The target is a putative DNA-binding protein from Shewanella: MKITQVSATLMAALFSLSVYAGEVSSQSKAPHKKVNINQVQQLNVNINTSSIEQLVLLKGIGESKAKAIVEYRESNGKFMAIGDLSKVKGIGAKLVDKNRLFLSL

The starting binder is a nanobody (VHH): ELQLVESGGGLVQAGGSLTVSCAASGFTISSYMMHWSRQAPGKERELVATIDDDGSIYYADTVKGRFTISRDNAKNTLYLQMNSLKPEDTAMYYCARVVYDEPLLLYWGQGTQVTVSG

Predicted complex (target, then binder):
């Protein structure tokens, strides 16, 4: 998928937030009890900059682990690789692997 | 068919209470992380509360102690009880399901407007 397609997907999610009523209205010919979901957003979590509110959306990462991530990077400096997330107390390699596709630096 | 229908928004006086609901169909809400987020005019969307599939709950600091997220698995419905409402709680409130597939996706409905006057 080209950058343009990824941007269009992100822009469609962002535009759905900004102009969703217009576009959805023109697409909405019949409500089939299908989906009334007007927005799809791709989630990407930067382990060096994301807030606790973003981190808790990761699989198996609750408030305690999210706080541990923030405390670790504040005390030890930024993560240099996704795998380094497993150095955080309570976060093992399996948990990192479950979330790897959703993480960035 | 996947469906998220928010309802229960409205106009409420500061200090008042309101409960918003999200009826889900096409999936079992207890099997996914569900959340409420909100977006005030001119601001970015912010996470309000989550409830994970194991029942673990998170609240944003701005609502902690005032808002309660819950679900009724028999009705497949997510709730947000909002107490001690303030004008800064005025926003469109969105129910969402987190999908841990490739890519990670958030699905949410049209939202329900909560307006706090006073």
């Amino acid at each position: 998928m080209k950058i343009t397609q990824v941007s269009a997907t992100l822009m469609a999610a962002l535009f759905s937030l900004s102009v969703y009523a217009g576009e959805v209205s023109s697409q909405s010919k019949a409500p089939h009890k299908k989906v009334n979901i007007n927005q799809v957003q791709q989630l990407n979590v930067n382990i060096n900059t994301s807030s606790i509110e973003q981190l808790v959306l990761l699989k198996g990462i609750g408030e305690s682990k999210a706080k541990a991530i923030v405390e670790y990077r504040e005390s030890n400096g930024k993560f240099m690789a996704i795998g380094d997330l497993s150095k955080v107390k309570g976060i093992g390699a399996k948990l990192v692997d479950k979330n790897r596709l959703f993480l960035s630096l | 068919e996947l469906q998220l229908v928010e309802s229960g928004g409205g106009l409420v006086q500061a200090g008042g209470s309101l409960t918003v609901s999200c009826a889900a169909s096409g999936f079992t809400i207890s099997s996914y992380m569900m959340h409420w987020s909100r977006q005030a005019p001119g601001k970015e969307r912010e996470l309000v509360a989550t409830i994970d599939d194991d029942g673990s709950i998170y609240y944003a600091d701005t609502v902690k102690g005032r808002f309660t997220i819950s679900r009724d698995n028999a009705k497949n419905t997510l709730y947000l009880q909002m107490n001690s409402l303030k004008p800064e709680d005025t926003a469109m409130y969105y129910c969402a399901r987190v999908v841990y597939d490739e890519p990670l996706l958030l699905y949410w409905g049209q939202g329900t407007q909560v307006t706090v006057s006073g």

The site combines a target strand, Q39 to L43, with a neighboring surface of helices and loops that includes I52, E53, V56 to K59, E63 and F102. In the starting design, binder residues L104 and L106 of CDR3 and framework W108 form backbone hydrogen bonds with target L43, Q41 and Q39, respectively. Binder M33 and Y100 meet target L57, while binder Y58 lies against the helical surface. Numbering is sequential along each chain and follows no antibody scheme. All structures and binding effects described here are computed predictions rather than experimental measurements.

The first candidate changes L to I at position 106 in CDR3, where leucine rests against target Q41. Predicted binding is much stronger, and this becomes the running best. Isoleucine keeps the backbone bond and packing with Q41 and also reaches target L43, while the pose shifts and binder W108 gains a hydrogen bond to Q41. Branching at the beta carbon favors an extended backbone, which may suit pairing with the target strand.

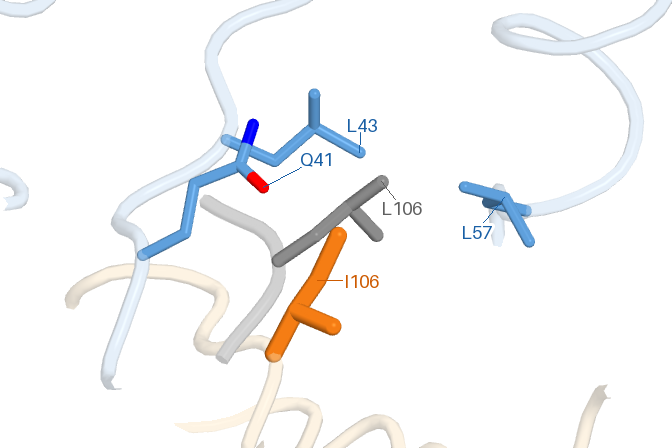
L to I at position 106 near target Q41, L43 and L57, with the old side chain gray, the new one orange and target residues blue. Here and below, any dashes link polar atoms that lie close in one sampled model; the text goes by what most predictions agree on, which may be fewer bonds.

The next substitution is Y to F at position 100 in CDR3. Tyrosine touches target L57, L58, K59 and F102 and hydrogen bonds to the L57 backbone. The candidate is far inferior to the running best by the score. No reliable pose emerges. Since phenylalanine lacks only the hydroxyl, that group's hydrogen bond is probably an important anchor.

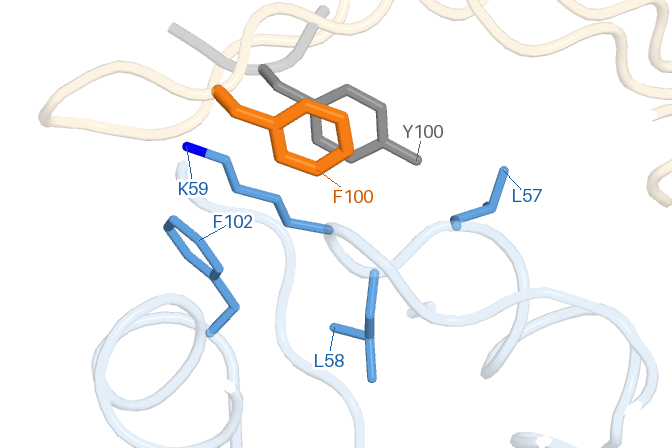
Y to F at position 100, with target L57, L58, K59 and F102.

Another candidate changes L to S at position 105, a CDR3 residue lying against target V40 and Q42. Predicted binding is essentially unchanged, and leucine stays. Serine only grazes target Q41 and Q42, and the shifted pose loses the contacts of binder I106 with target L43 and binder Y107 with target I37. These losses appear to cost little.

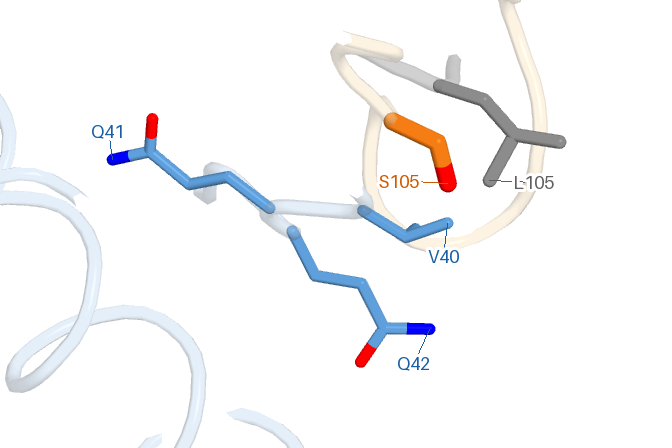
L to S at position 105, with target V40, Q41 and Q42.

Y to G at position 100 replaces the tyrosine that spans target L57 to K59 and F102. The predicted effect is strongly negative. The binder cannot be placed with confidence, plausibly because glycine removes both ring and hydroxyl and also loosens the loop.

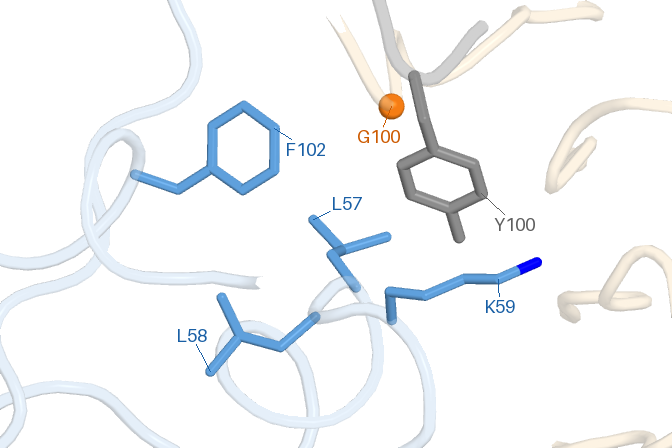
Y to G at position 100, with target L57, L58, K59 and F102.

Next comes D to P at position 101 in CDR3, where aspartate has only slight contact with target F102. Predicted binding is much weaker, and the complex has no dependable pose. So slight a contact does not explain the result; proline may restrict the backbone in a way that misplaces the adjacent binder Y100.

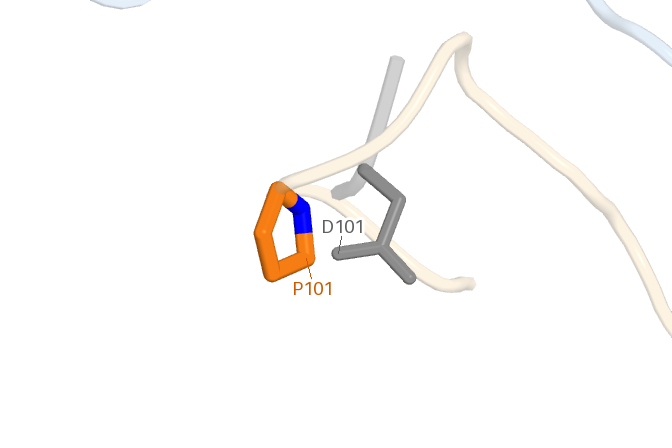
D to P at position 101, with the variant laid onto the earlier design's pose and no target residue close enough to draw.

L to M at position 105 exchanges the leucine beside target V40 and Q42 for an unbranched side chain. The candidate is about level with the running best by the score and is not adopted. Methionine packs against Q42 alone in a shifted pose. Together with serine, it suggests a tolerant position.

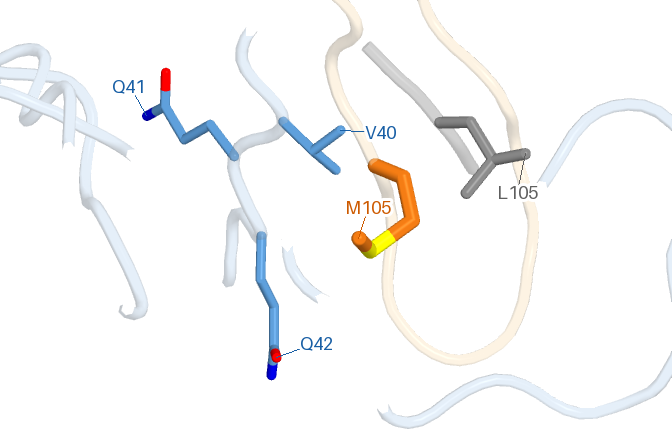
L to M at position 105, with target V40, Q41 and Q42.

In CDR2, the substitution is Y to H at position 58, whose ring contacts target I52, V56 and E63 in the running best. Predicted binding is weaker. Histidine retains V56 and E63 but loses I52, and the pose shifts, bringing binder L4 against target I37. The smaller, more polar ring probably covers this partly hydrophobic patch less well.

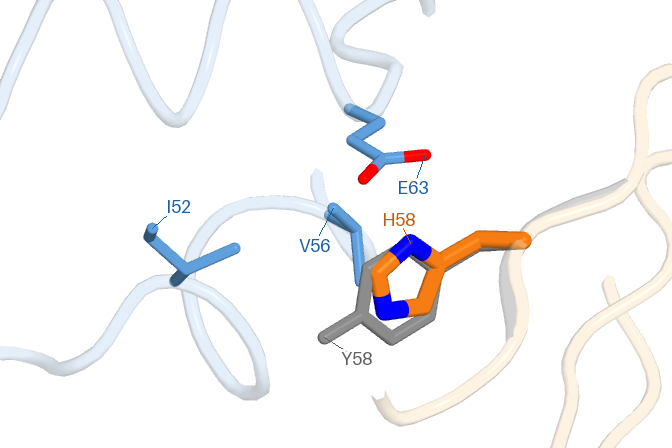
Y to H at position 58, with the old binder laid onto the new pose beside target I52, V56 and E63.

V to L at position 98 enlarges a CDR3 side chain that just brushes target L57. This candidate is inferior by the score. Leucine packs more fully against L57, but the pose moves. The added contact does not explain the loss, although fitting in the extra bulk may disturb the surrounding interface.

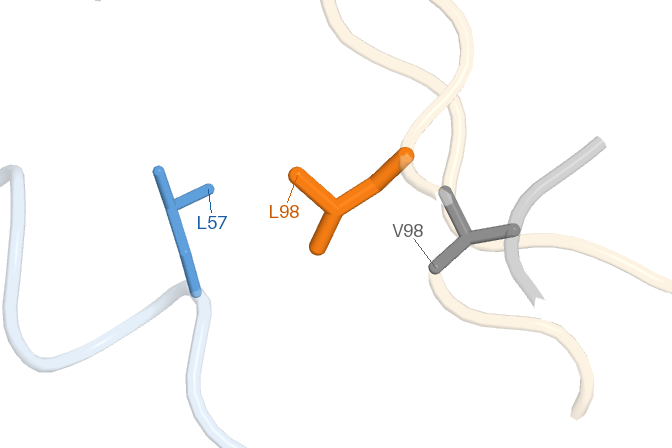
V to L at position 98, with target L57.

The following candidate changes I to T at position 106, where isoleucine contacts target Q41 and L43. The predicted effect is negative. Threonine preserves the backbone bond to Q41 but packs against neither residue, and the pose shifts. Because threonine is also beta-branched, branching alone seems insufficient without nonpolar bulk.

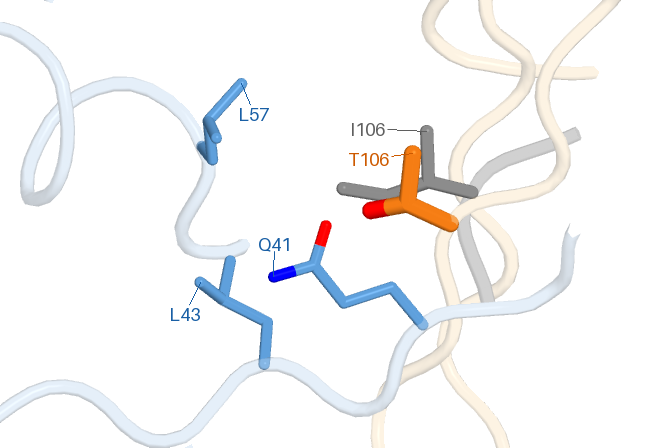
I to T at position 106, with target Q41, L43 and L57.

In CDR1, H to M at position 35 replaces a histidine that rests on target L57. The candidate is superior by the score and becomes the running best, carrying M35 and I106. The pose shifts, and methionine makes only marginal contact with L57. Direct packing does not account for the gain; a flexible nonpolar side chain may simply fit more easily beside the target leucine.

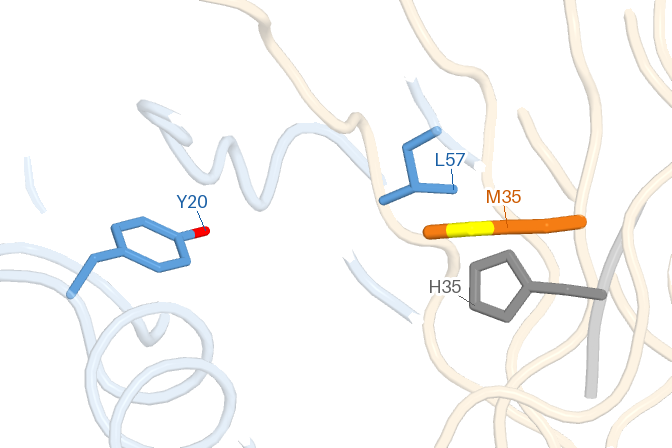
H to M at position 35, with target Y20 and L57.

On this background comes I to M at position 106, where isoleucine now packs against target Q41 and bonds to its backbone. Predicted binding is much weaker. Methionine keeps both interactions and even reaches target L43, so the contacts offer no explanation. Like the original leucine, it lacks beta branching, which may be what steadies this stretch of the binder.

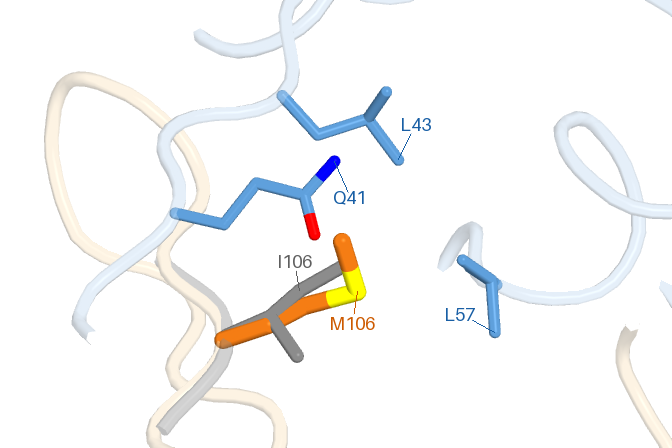
I to M at position 106, with target Q41, L43 and L57.

L to T at position 104 alters the CDR3 residue that bonds to the backbone of target L43 and nestles against L43 and F102. By the score, the result is far inferior. Threonine retains those contacts, while binder M35 gains packing with target L57 and binder I106 loses packing with target Q41. A short polar side chain probably fills this hydrophobic spot poorly despite touching the same residues.

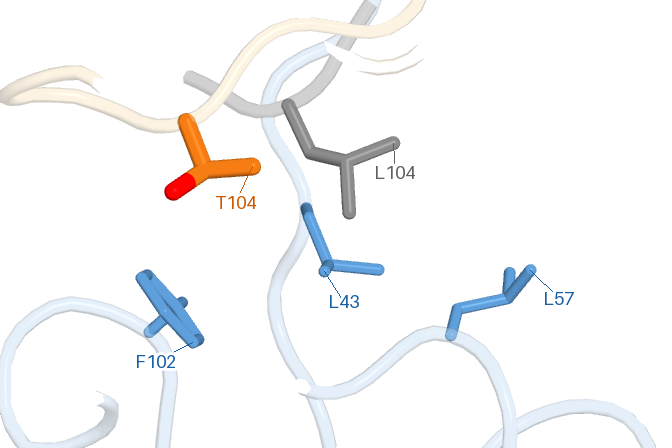
L to T at position 104, with target L43, L57 and F102.

With I to H at position 106, a ring takes the place of the isoleucine paired with target Q41. The predicted effect is large and negative. No trustworthy pose is obtained. Histidine is polar and lacks beta branching, so it likely misses both properties that suit this position.

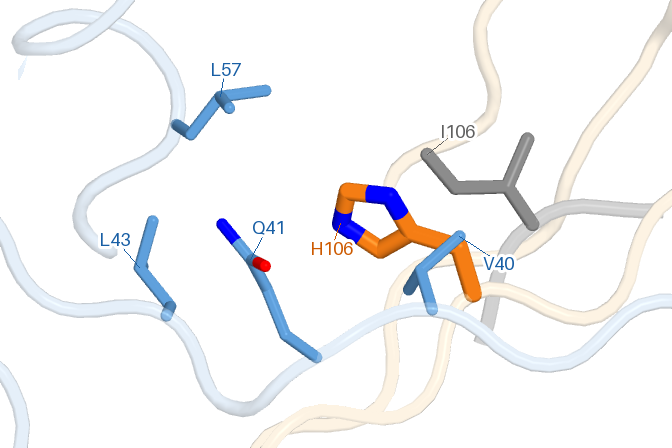
I to H at position 106, with target V40, Q41, L43 and L57.

The next candidate changes P to K at position 103 in CDR3, where proline sits against target Q42. Predicted binding is stronger, and K103 joins M35 and I106 in the running best. Lysine also contacts Q42, with no new salt bridge, and binder M35 now packs against target L57. Releasing proline's backbone constraint may let the loop settle more favorably.

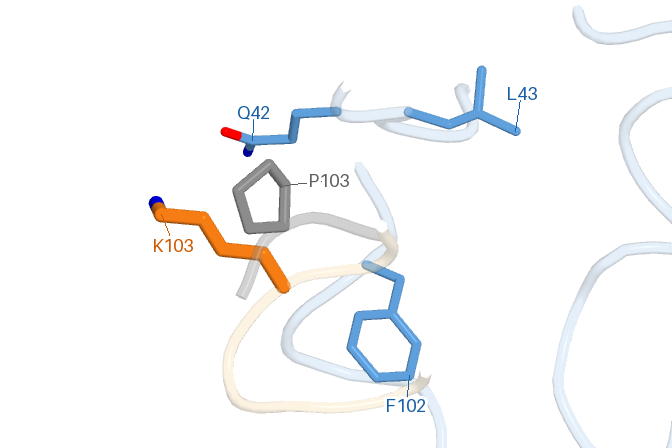
P to K at position 103, with target Q42, L43 and F102.

Y to K at position 58 replaces a ring that now covers target I52, E53, V56 and E63. The candidate is far inferior by the score. Lysine gives up that packing and merely skims target G62. A close approach of like charges, binder K64 and target K67, also disappears, but any relief is apparently outweighed by losing the broad aromatic surface.

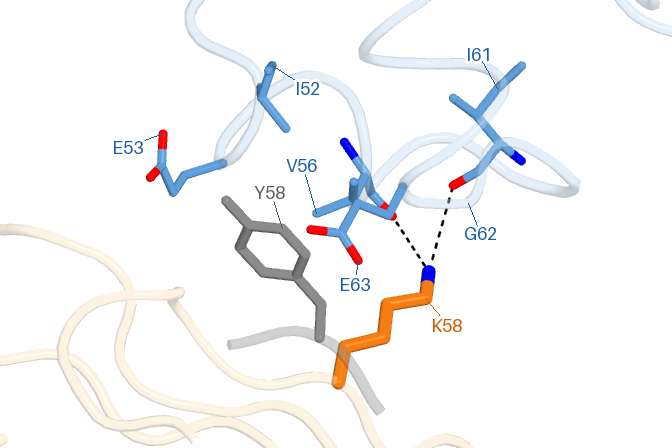
Y to K at position 58, with target I52, E53, V56, I61, G62 and E63.

E to D at position 102 shortens an acidic CDR3 side chain at the fringe of target L101 and F102. The predicted effect is neutral, and glutamate is retained. Aspartate touches the same residues just as lightly, suggesting that this difference in length matters little.

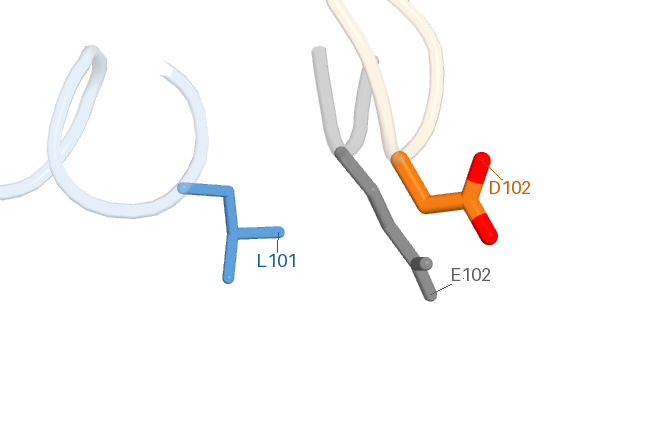
E to D at position 102, with target L101.

Y to D at position 107 replaces a CDR3 tyrosine that leans on target V40. Predicted binding is about the same, leaving the running best unchanged. Aspartate makes only glancing contact with target Q39 and V40, so the ring's packing appears dispensable.

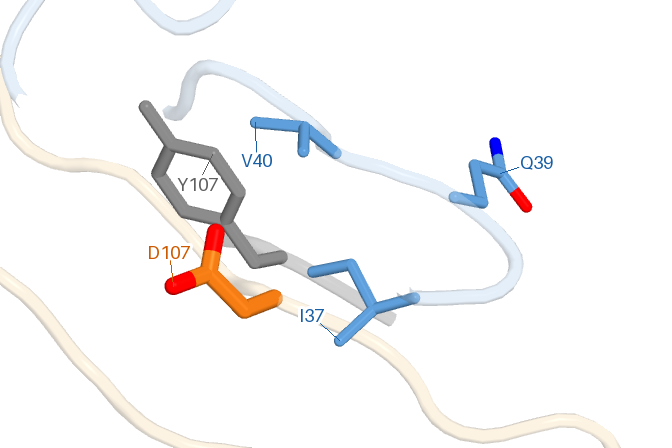
Y to D at position 107, with target I37, Q39 and V40.

The overall best design carries H to M at position 35, P to K at position 103 and L to I at position 106. It is far superior to the starting design by the score, and its interface is predicted with confidence.

Its sequence is: ELQLVESGGGLVQAGGSLTVSCAASGFTISSYMMMWSRQAPGKERELVATIDDDGSIYYADTVKGRFTISRDNAKNTLYLQMNSLKPEDTAMYYCARVVYDEKLLIYWGQGTQVTVSG

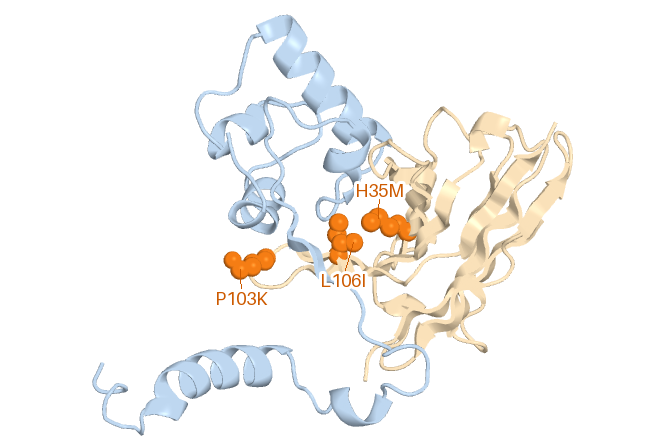
The whole final complex, with the target pale blue, the binder pale orange and side chains that differ from the start as orange spheres.

Against this target, the predictions favor a binder that pairs its backbone with the Q39 to L43 strand through positions 104, 106 and 108, while placing nonpolar side chains against target L43, L57, L58 and F102. Binder position 106 does best with isoleucine, which is both hydrophobic and beta-branched, and position 104 prefers leucine to the smaller, polar threonine. Two binder tyrosines also appear to carry the interface: Y100 hydrogen bonds to the target L57 backbone, and Y58 spreads its ring over target I52, E53, V56 and E63. Methionine is favored over histidine at binder position 35, and lysine over proline at 103, possibly for indirect reasons. Binder positions 102, 105 and 107 tolerate the substitutions tried.

The predictions disfavor removing the hydroxyl at binder position 100, replacing Y58 with histidine or lysine, putting polar residues at 104 or 106, giving up beta branching at 106, introducing proline at 101 and enlarging V98 to leucine. Added contact alone does not ensure stronger predicted binding, as leucine at 98 and methionine at 106 show; side-chain shape and polarity appear to matter as well.